Designing a nanobody against Mo25

The target is protein Mo25 from Pentapetalae, possibly a single domain of it: MKRYIAEVRHLKVMMTLLKDSSKNIQISAFHIFKVFVANPNKPRDIKVILAKNHEKLLALLHSLSPGKGAEDDQFDEEKELIIKEIERVSRLPNLES

The starting nanobody, numbered sequentially along its chain: DVQLVESGGGSVQAGGSLRLSCAASGRTDIIGTMAWFRQAPGKEREFVVAISLSRGRTSYADSVKGRFTISVDNAKDTVYLQMNSLKPEDTAVYYCAAGLLFGRTAGEYYYWGLGTQVTVSS

Folding the sequences together gives this model.
């Protein structure tokens, strides 16, 4: 039980940091946030959070850009994959609370 | 939920060529990247190559650049690894792997095949 609470809290912190005014913080948060999303065995609580917030998350991700000199194509591709997975999770049955 | 089946392994002399295949089936809609890893006896599992299915981005280990080429079948969730100019140090079990994100470490891949043996004799 404590592990689920810590994972949920950690995810929520990362979601808050995606809105940070610092681009470096936004990019760092994305690289942690993406791990929560990419796990095919996501706990139910993580799926619920992603689904409930999917519209806000997609808006944040669409506006997120890579840092200067970053691998722009890889960053954009990762964003696309993460957006698709969040959309998939938002359509899963039995996640409505 | 996702199954990966490798084929094409075998024995060849140094300088020879082999072509590996990996067919994905099941819930392939959750696959974003396919990769090959290899493991020689007594050694750590080593990244060989990855390809992103959406954009075709590839990343090769330095030890295989110029000799190995990964490709994907447009109509199928199947990837191929063309291995040319093979060396004895390429001898290993080659594993197909799949996951969502494009990466070079084994922990980034959630689905794995059983592996296919490649043996290169001098």
């Amino acid at each position: 039980m404590k592990r689920y609470i810590a994972e949920v809290r950690h995810l929520k912190v990362m979601m808050t940091l995606l809105k940070d005014s610092s681009k470096n913080i936004q990019i760092s948060a994305f690289h942690i946030f993406k791990v929560f999303v990419a796990n095919p065995n996501k706990p139910r609580d993580i799926k619920v959070i992603l689904a409930k917030n999917h519209e806000k998350l997609l808006a944040l991700l669409h506006s997120l850009s890579p840092g200067k000199g970053a691998e722009d194509d890889q960053f954009d591709e990762e964003k696309e994959l993460i957006i698709k997975e969040i959309e998939r999770v938002s359509r899963l049955p039995n996640l409505e609370s | 939920d996702v199954q990966l089946v490798e084929s094409g392994g075998g024995s060849v002399q140094a300088g020879g060529s082999l072509r590996l295949s990996c067919a994905a089936s099941g819930r392939t809609d959750i696959i974003g990247t396919m990769a090959w890893f290899r493991q020689a006896p007594g050694k750590e599992r080593e990244f060989v190559v990855a390809i992103s299915l959406s954009r075709g981005r590839t990343s090769y280990a330095d030890s295989v650049k110029g000799r190995f080429t990964i490709s994907v079948d447009n109509a199928k969730d199947t990837v191929y690894l063309q291995m040319n100019s093979l060396k004895p140090e390429d001898t290993a079990v080659y594993y197909c792997a799949a996951g969502l994100l494009f990466g070079r470490t084994a922990g980034e891949y959630y689905y794995w095949g059983l592996g296919t043996q490649v043996t290169v004799s001098s």

All structures and binding outcomes here are computed predictions, and none has been measured.

Round 1. If only mutations that improve binding make the cut, does S52R in the binder's CDR2 qualify? Prediction: it doesn't; binding goes down. Ser52 hydrogen-bonds to Glu77 on an acidic helical stretch of the target. Arginine looks like a natural partner for glutamate, yet the variant cannot be placed reliably. Matching charges is evidently not enough here.

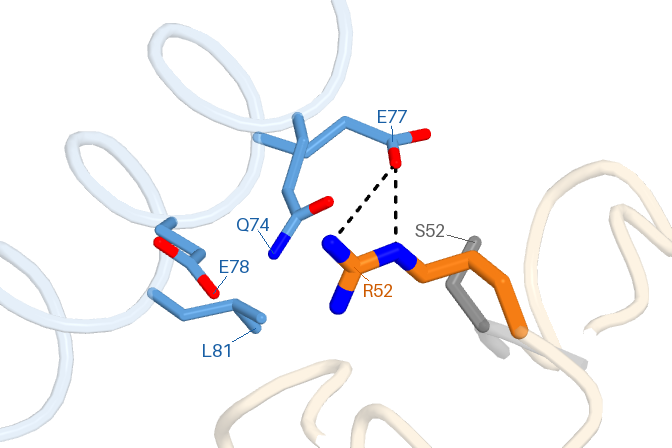
S52R beside target Gln74, Glu77, Glu78 and Leu81, with the old side chain gray, the new one orange and target residues blue. Dashes in these pictures mark polar contacts in a single prediction; the discussion ignores those that don't recur across predictions.

Round 2. Is S52Q/F102H/Y110T an improvement on the parent sequence, still the starting design? Prediction: no, a step backward. The model finds no dependable binding mode. Originally, Ser52 bonds to target Glu77, CDR3's Phe102 grazes target Gln74 and Glu78, and its Tyr110 covers target Ala38, Asn39 and Pro40. Threonine may be too small to replace that ring, but any of the mutations could be responsible.

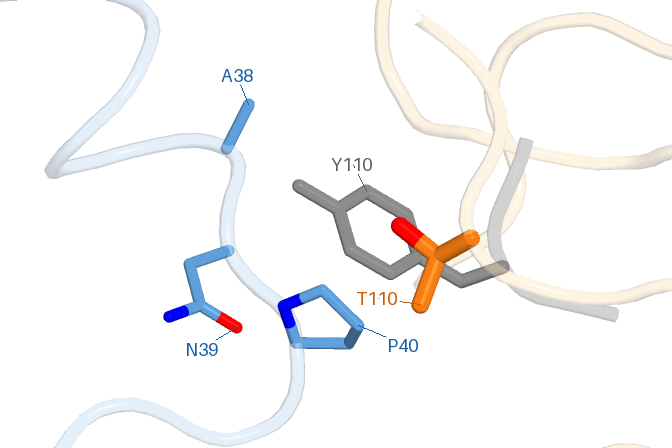
Y110T with target Ala38, Asn39 and Pro40.

Round 3. Is D29Y in CDR1 tolerated without loss of affinity? Prediction: yes, with affinity about unchanged. Asp29 only brushes target Arg88, and the tyrosine finds no lasting partner, so little seems to be lost or gained. The starting design remains the parent sequence.

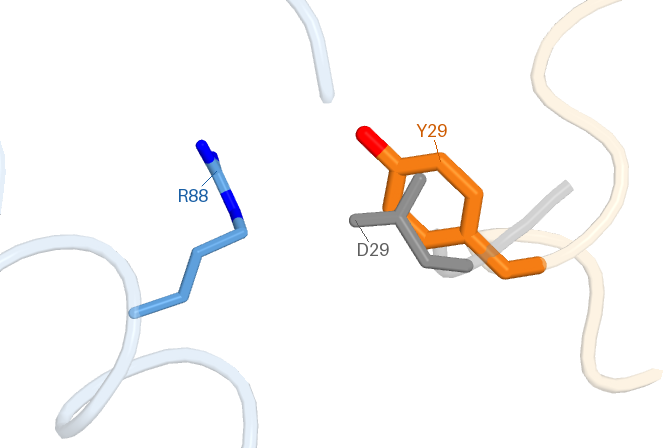
D29Y with target Arg88.

Round 4. Would S54D/L100Y/L101E make a stronger or a weaker binder? Prediction: much weaker, with no trustworthy placement. In the parent sequence, CDR2's Ser54 hydrogen-bonds to target Glu77. In CDR3, Leu100 rests on target Ala38, Leu81 and Glu85, and Leu101 on target Lys34, Ala38, Glu78, Leu81 and Ile82. The mutations plausibly put negative charge beside glutamates and against a hydrophobic patch, though their effects cannot be separated.

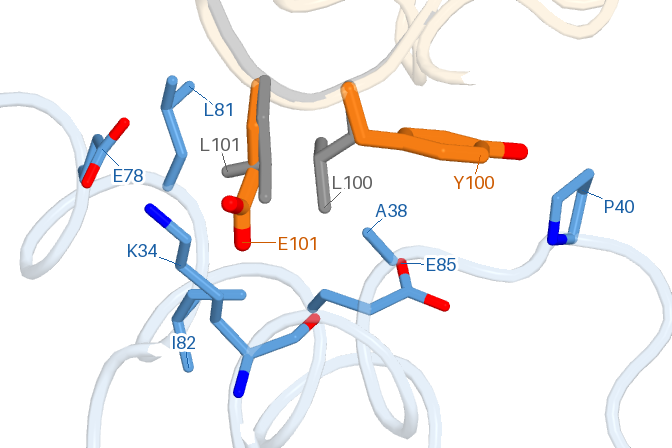
L100Y/L101E, laid onto the parent's pose, with target Lys34, Ala38, Glu78, Leu81, Ile82 and Glu85.

Round 5. With budget only for better binders, does L101Y qualify? Prediction: it does; binding goes up. Tyr101 keeps the leucine's contacts with target Lys34, Ala38, Glu78 and Ile82, though not Leu81. A broad ring with a polar tip may suit this mix of hydrophobic and charged side chains. The variant becomes the parent sequence.

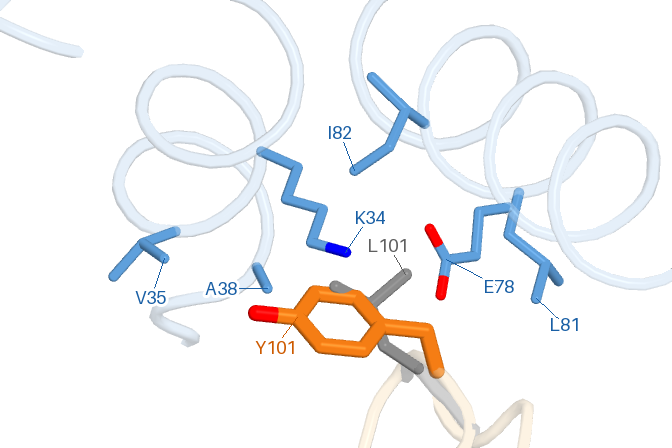
L101Y with target Lys34, Val35, Ala38, Glu78, Leu81 and Ile82.

Round 6. With Tyr101 in place, does S52R improve on the parent sequence? Prediction: no, it is a large step backward. The serine that hydrogen-bonds to target Glu77 is gone, and again no convincing complex forms. Tyr101 alone does not make the binder receptive to this arginine.

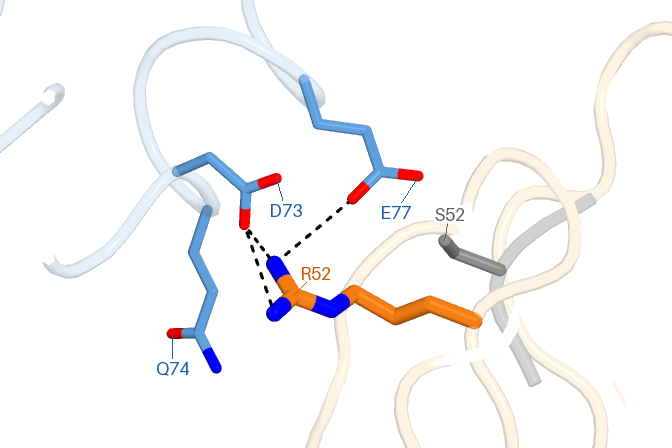
S52R with target Asp73, Gln74 and Glu77.

Round 7. Can CDR2 take S52R/R55Y/R57N without losing affinity? Prediction: no, much affinity is lost, and the binder's position becomes uncertain. In the parent sequence, Arg55 forms salt bridges with target Asp73 and Glu80, and Arg57 with target Asp73 and Glu77. Neutral replacements cannot make these ion pairs. However, S52R is already costly alone on this parent, so their share of the loss is unknown.

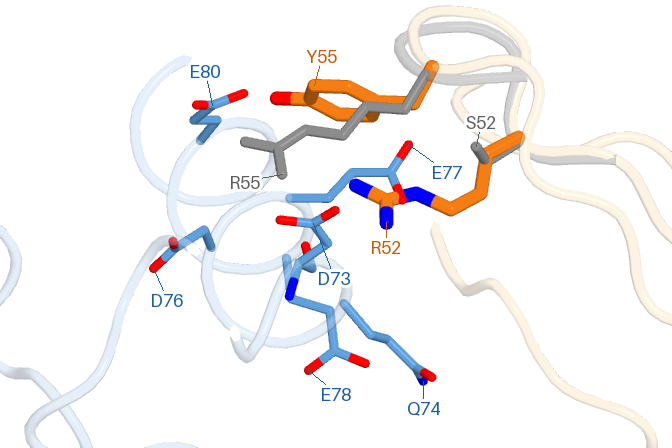
S52R/R55Y, laid onto the parent's pose, with target Asp73, Gln74, Asp76, Glu77, Glu78 and Glu80.

Round 8. Is Y101N/Y111W in CDR3 a stronger or a weaker candidate? Prediction: far weaker, with no credible docking. Tyr101 had covered the target patch around Ala38 and Ile82, while Tyr111 leaned on Pro40 in a target loop. Small, polar asparagine probably covers that patch poorly, although the bulkier tryptophan may also contribute.

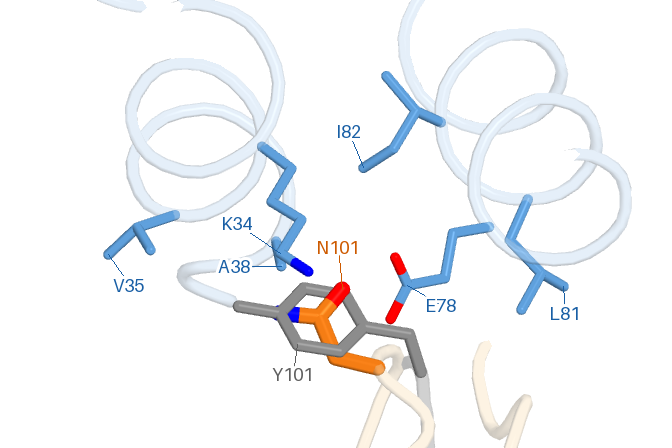
Y101N with target Lys34, Val35, Ala38, Glu78, Leu81 and Ile82.

Round 9. Only a gain in binding earns a place: does S54N/Y110D earn one? Prediction: it doesn't; binding drops sharply, and the model cannot settle on a complex. The mutations replace Ser54, which bonds to target Glu77, and Tyr110, which lies over target Ala38, Asn39 and Pro40. Aspartate is likely a poor cover for alanine and proline, but it is not tested alone.

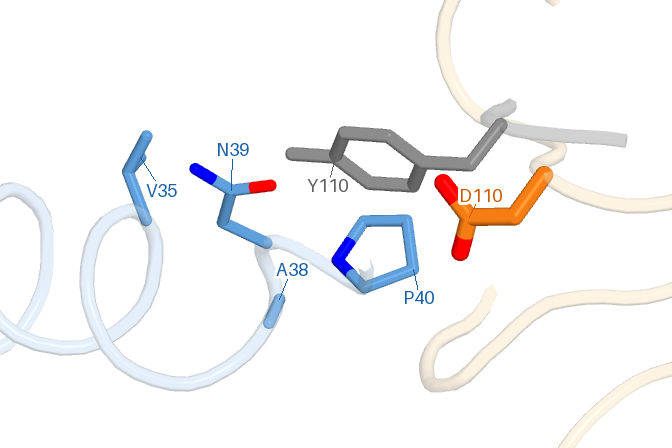
Y110D with target Val35, Ala38, Asn39 and Pro40.

Round 10. Does L100V do better than the parent sequence? Prediction: no, it does worse. Valine still touches target Ala38 and Leu81, and Tyr101 gains a hydrogen bond to the backbone of target Lys34. Farther away, binder Ile30 leaves target Arg88, and binder Arg55 loses its bond to the target's Asp73 backbone and its contact with Asp76. The shorter side chain may shift how the whole binder sits.

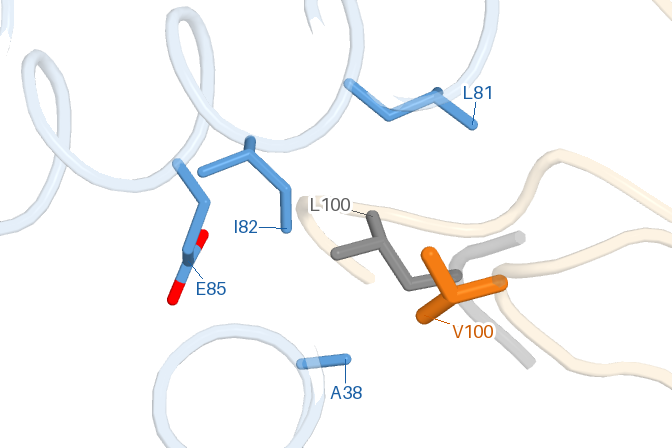
L100V with target Ala38, Leu81, Ile82 and Glu85.

Round 11. Is affinity preserved under R57K? Prediction: no, it falls steeply. Arg57 lies against target Asp73 and Gln74 and ion-pairs with Asp73 and Glu77, whereas the lysine variant has no reliable pose. Since the charge is unchanged, arginine's reach and its flat, hydrogen-bonding guanidinium group probably matter.

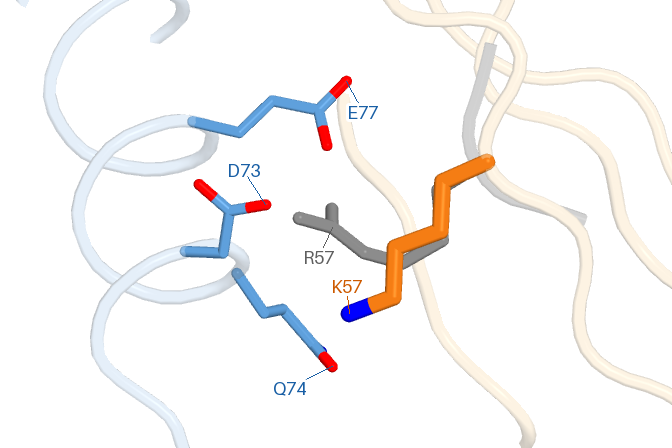
R57K with target Asp73, Gln74 and Glu77.

Round 12. Would D29Y/S52R strengthen or weaken binding? Prediction: strengthen it, so this becomes the parent sequence. Arg52 replaces the serine's hydrogen bond to target Glu77 with packing and a salt bridge. Where Asp29 skimmed target Lys84 and Arg88, Tyr29 bonds to the target's Ala38 backbone and rests on Pro40. Binder Ile30 gains target Lys84 and Glu85, and binder Tyr101 bonds to the backbone of target Lys34. S52R alone loses on the same parent in round 6, so Tyr29 makes the difference, perhaps by favoring a fit that accommodates the arginine.

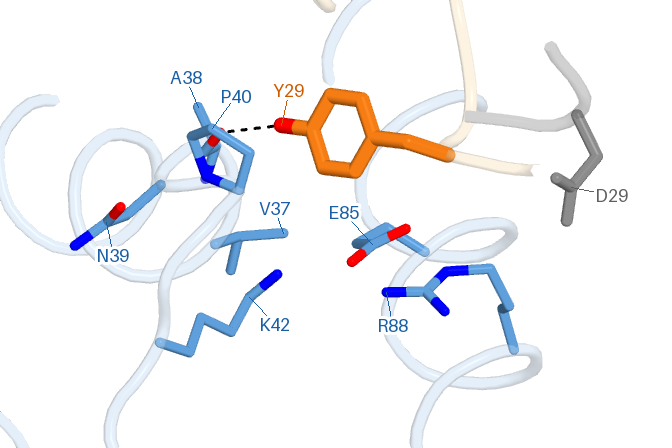
D29Y, with the earlier binder laid onto the variant's pose, near target Ala38, Asn39, Pro40, Glu85 and Arg88.

Round 13. If a mutation must improve binding to be kept, does Y101L qualify? Prediction: it doesn't; binding goes down a long way. Leucine retains target Lys34 and Ala38 but loses Glu78, Leu81 and Ile82, and it has no hydroxyl for bonding to the Lys34 backbone. In this setting it seems to fill the patch less well than tyrosine.

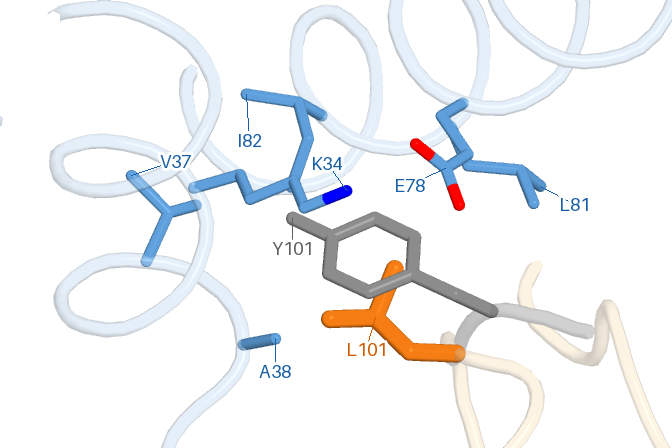
Y101L with target Lys34, Val37, Ala38, Glu78, Leu81 and Ile82.

Round 14. Is I30T/Y101L an advance on the parent sequence? Prediction: no, a major setback, with no well-defined complex. Besides removing the Tyr101 ring, it puts a smaller, more polar residue in place of CDR1's Ile30, which lay along target Lys84, Glu85 and Arg88. Y101L is damaging by itself, and Thr30 does not rescue it.

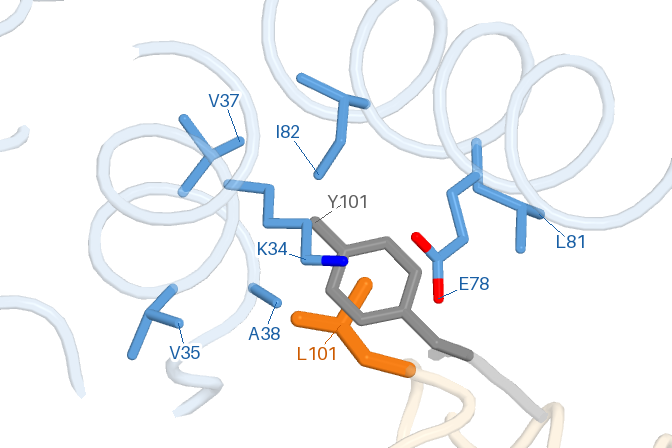
Y101L with target Lys34, Val35, Ala38, Glu78, Leu81 and Ile82.

Round 15. Is I30T/G99A/Y101L tolerated without loss of affinity? Prediction: yes, and affinity even improves greatly, making this the parent sequence. Thr30 gives up the isoleucine's contacts, and Leu101 touches only target Lys34, Ala38 and Glu78. Binder Arg52 gains target Gln74, while binder Tyr29 leaves target Pro40 and binder Ser54 loses its bond to target Glu77. These contacts do not explain the gain. The sole difference from round 14 is G99A in CDR3, yet neither glycine nor alanine there steadily touches the target. Alanine restricts the backbone more, so it may hold the loop in a favorable shape.

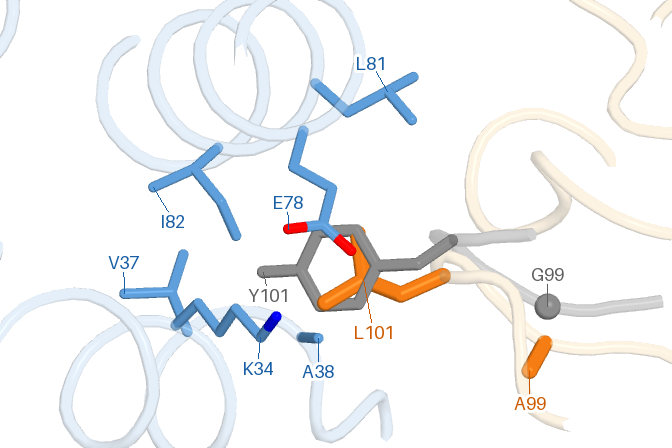
G99A/Y101L with target Lys34, Val37, Ala38, Glu78, Leu81 and Ile82.

Round 16. Does R55Y/R57G give a stronger or a weaker candidate? Prediction: a much weaker one. Tyr55 still lies against target Asp73 and Glu77 but lacks the arginine's salt bridges to Glu77 and Glu80. Gly57 makes no lasting contact, and target Asp73 loses its ion pairs with binder positions 57 and 52. Binder Ser54 regains its bond to target Glu77, but that and packing apparently cannot replace the charge pairing.

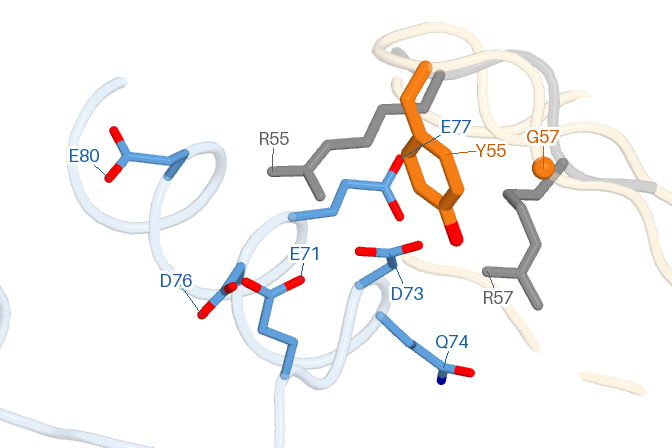
R55Y/R57G with target Asp73, Gln74, Asp76, Glu77 and Glu80.

Round 17. On a budget reserved for better binders, does L100V/F102W/Y111N qualify? Prediction: it doesn't; binding falls heavily, and the docking is unreliable. In the parent sequence, Leu100 sits on target Ala38 and Leu81, Phe102 grazes target Gln74, and Tyr111 meets target Pro40. Shrinking positions 100 and 111 may weaken the hydrophobic contact, consistent with round 10, but tryptophan's effect is not isolated.

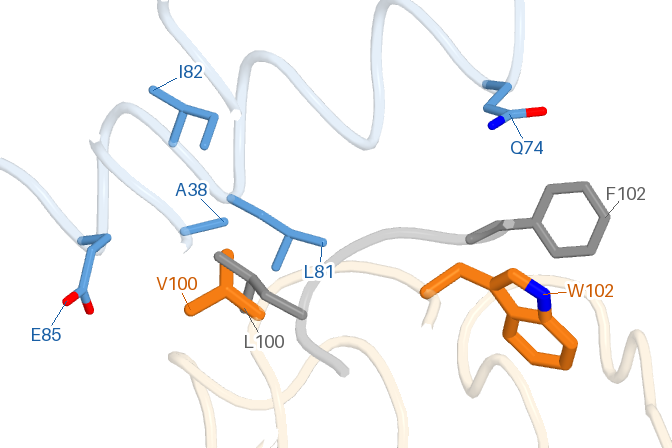
L100V/F102W with target Ala38, Gln74, Leu81, Ile82 and Glu85.

Round 18. Does R52M/R57T/L101A improve on the parent sequence? Prediction: no, it falls far behind. Met52 lies against target Gln74, Glu77 and Glu78, and Thr57 hydrogen-bonds to Glu77, but the arginines' salt bridges are gone. Ala101 only skims target Ile82, abandoning the leucine's contacts with Lys34, Ala38 and Glu78, and binder Leu100 leaves target Leu81. Lost ion pairs and thinner packing could both contribute.

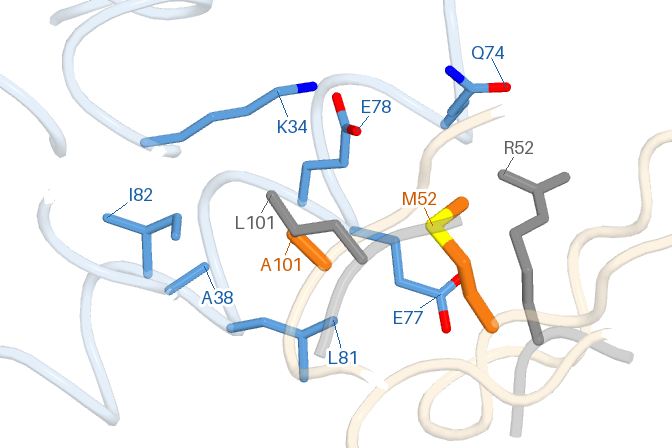
R52M/L101A with target Lys34, Ala38, Gln74, Glu77, Glu78, Leu81 and Ile82.

The best design overall comes from round 15 and carries D29Y/I30T/S52R/G99A, with position 101 back at leucine. Its interface is modelled with confidence, and it is predicted to bind far better than the starting design.

Final sequence: DVQLVESGGGSVQAGGSLRLSCAASGRTYTIGTMAWFRQAPGKEREFVVAIRLSRGRTSYADSVKGRFTISVDNAKDTVYLQMNSLKPEDTAVYYCAAALLFGRTAGEYYYWGLGTQVTVSS

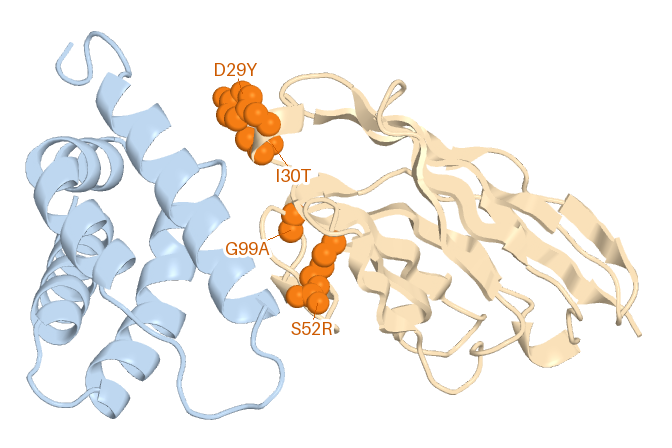
The whole final complex, with the target pale blue, the binder pale orange and side chains that differ from the start as orange spheres.

Against this target, the predictions favor arginines at binder positions 52, 55 and 57, facing the target's acidic Asp73, Glu77 and Glu80, although Arg52 succeeds only alongside Tyr29. In the final model, that tyrosine rests on and hydrogen-bonds to target Arg88. They also favor substantial hydrophobic side chains in CDR3: Leu100 on target Ala38 and Leu81, position 101 on target Lys34, Ala38 and Glu78, and Tyr110 and Tyr111 at the target's Pro40 loop. Position 101 prefers tyrosine to leucine when compared directly, but leucine serves well with Thr30 and Ala99.

The predictions argue against lysine at 57 and valine at 100. With less certainty, since these mutations come in groups, they also argue against neutral replacements for the CDR2 arginines, acidic residues at 54, and small or polar residues at 101, 110 and 111. Combinations deserve their own test, because a mutation predicted to weaken binding alone can belong to the best design.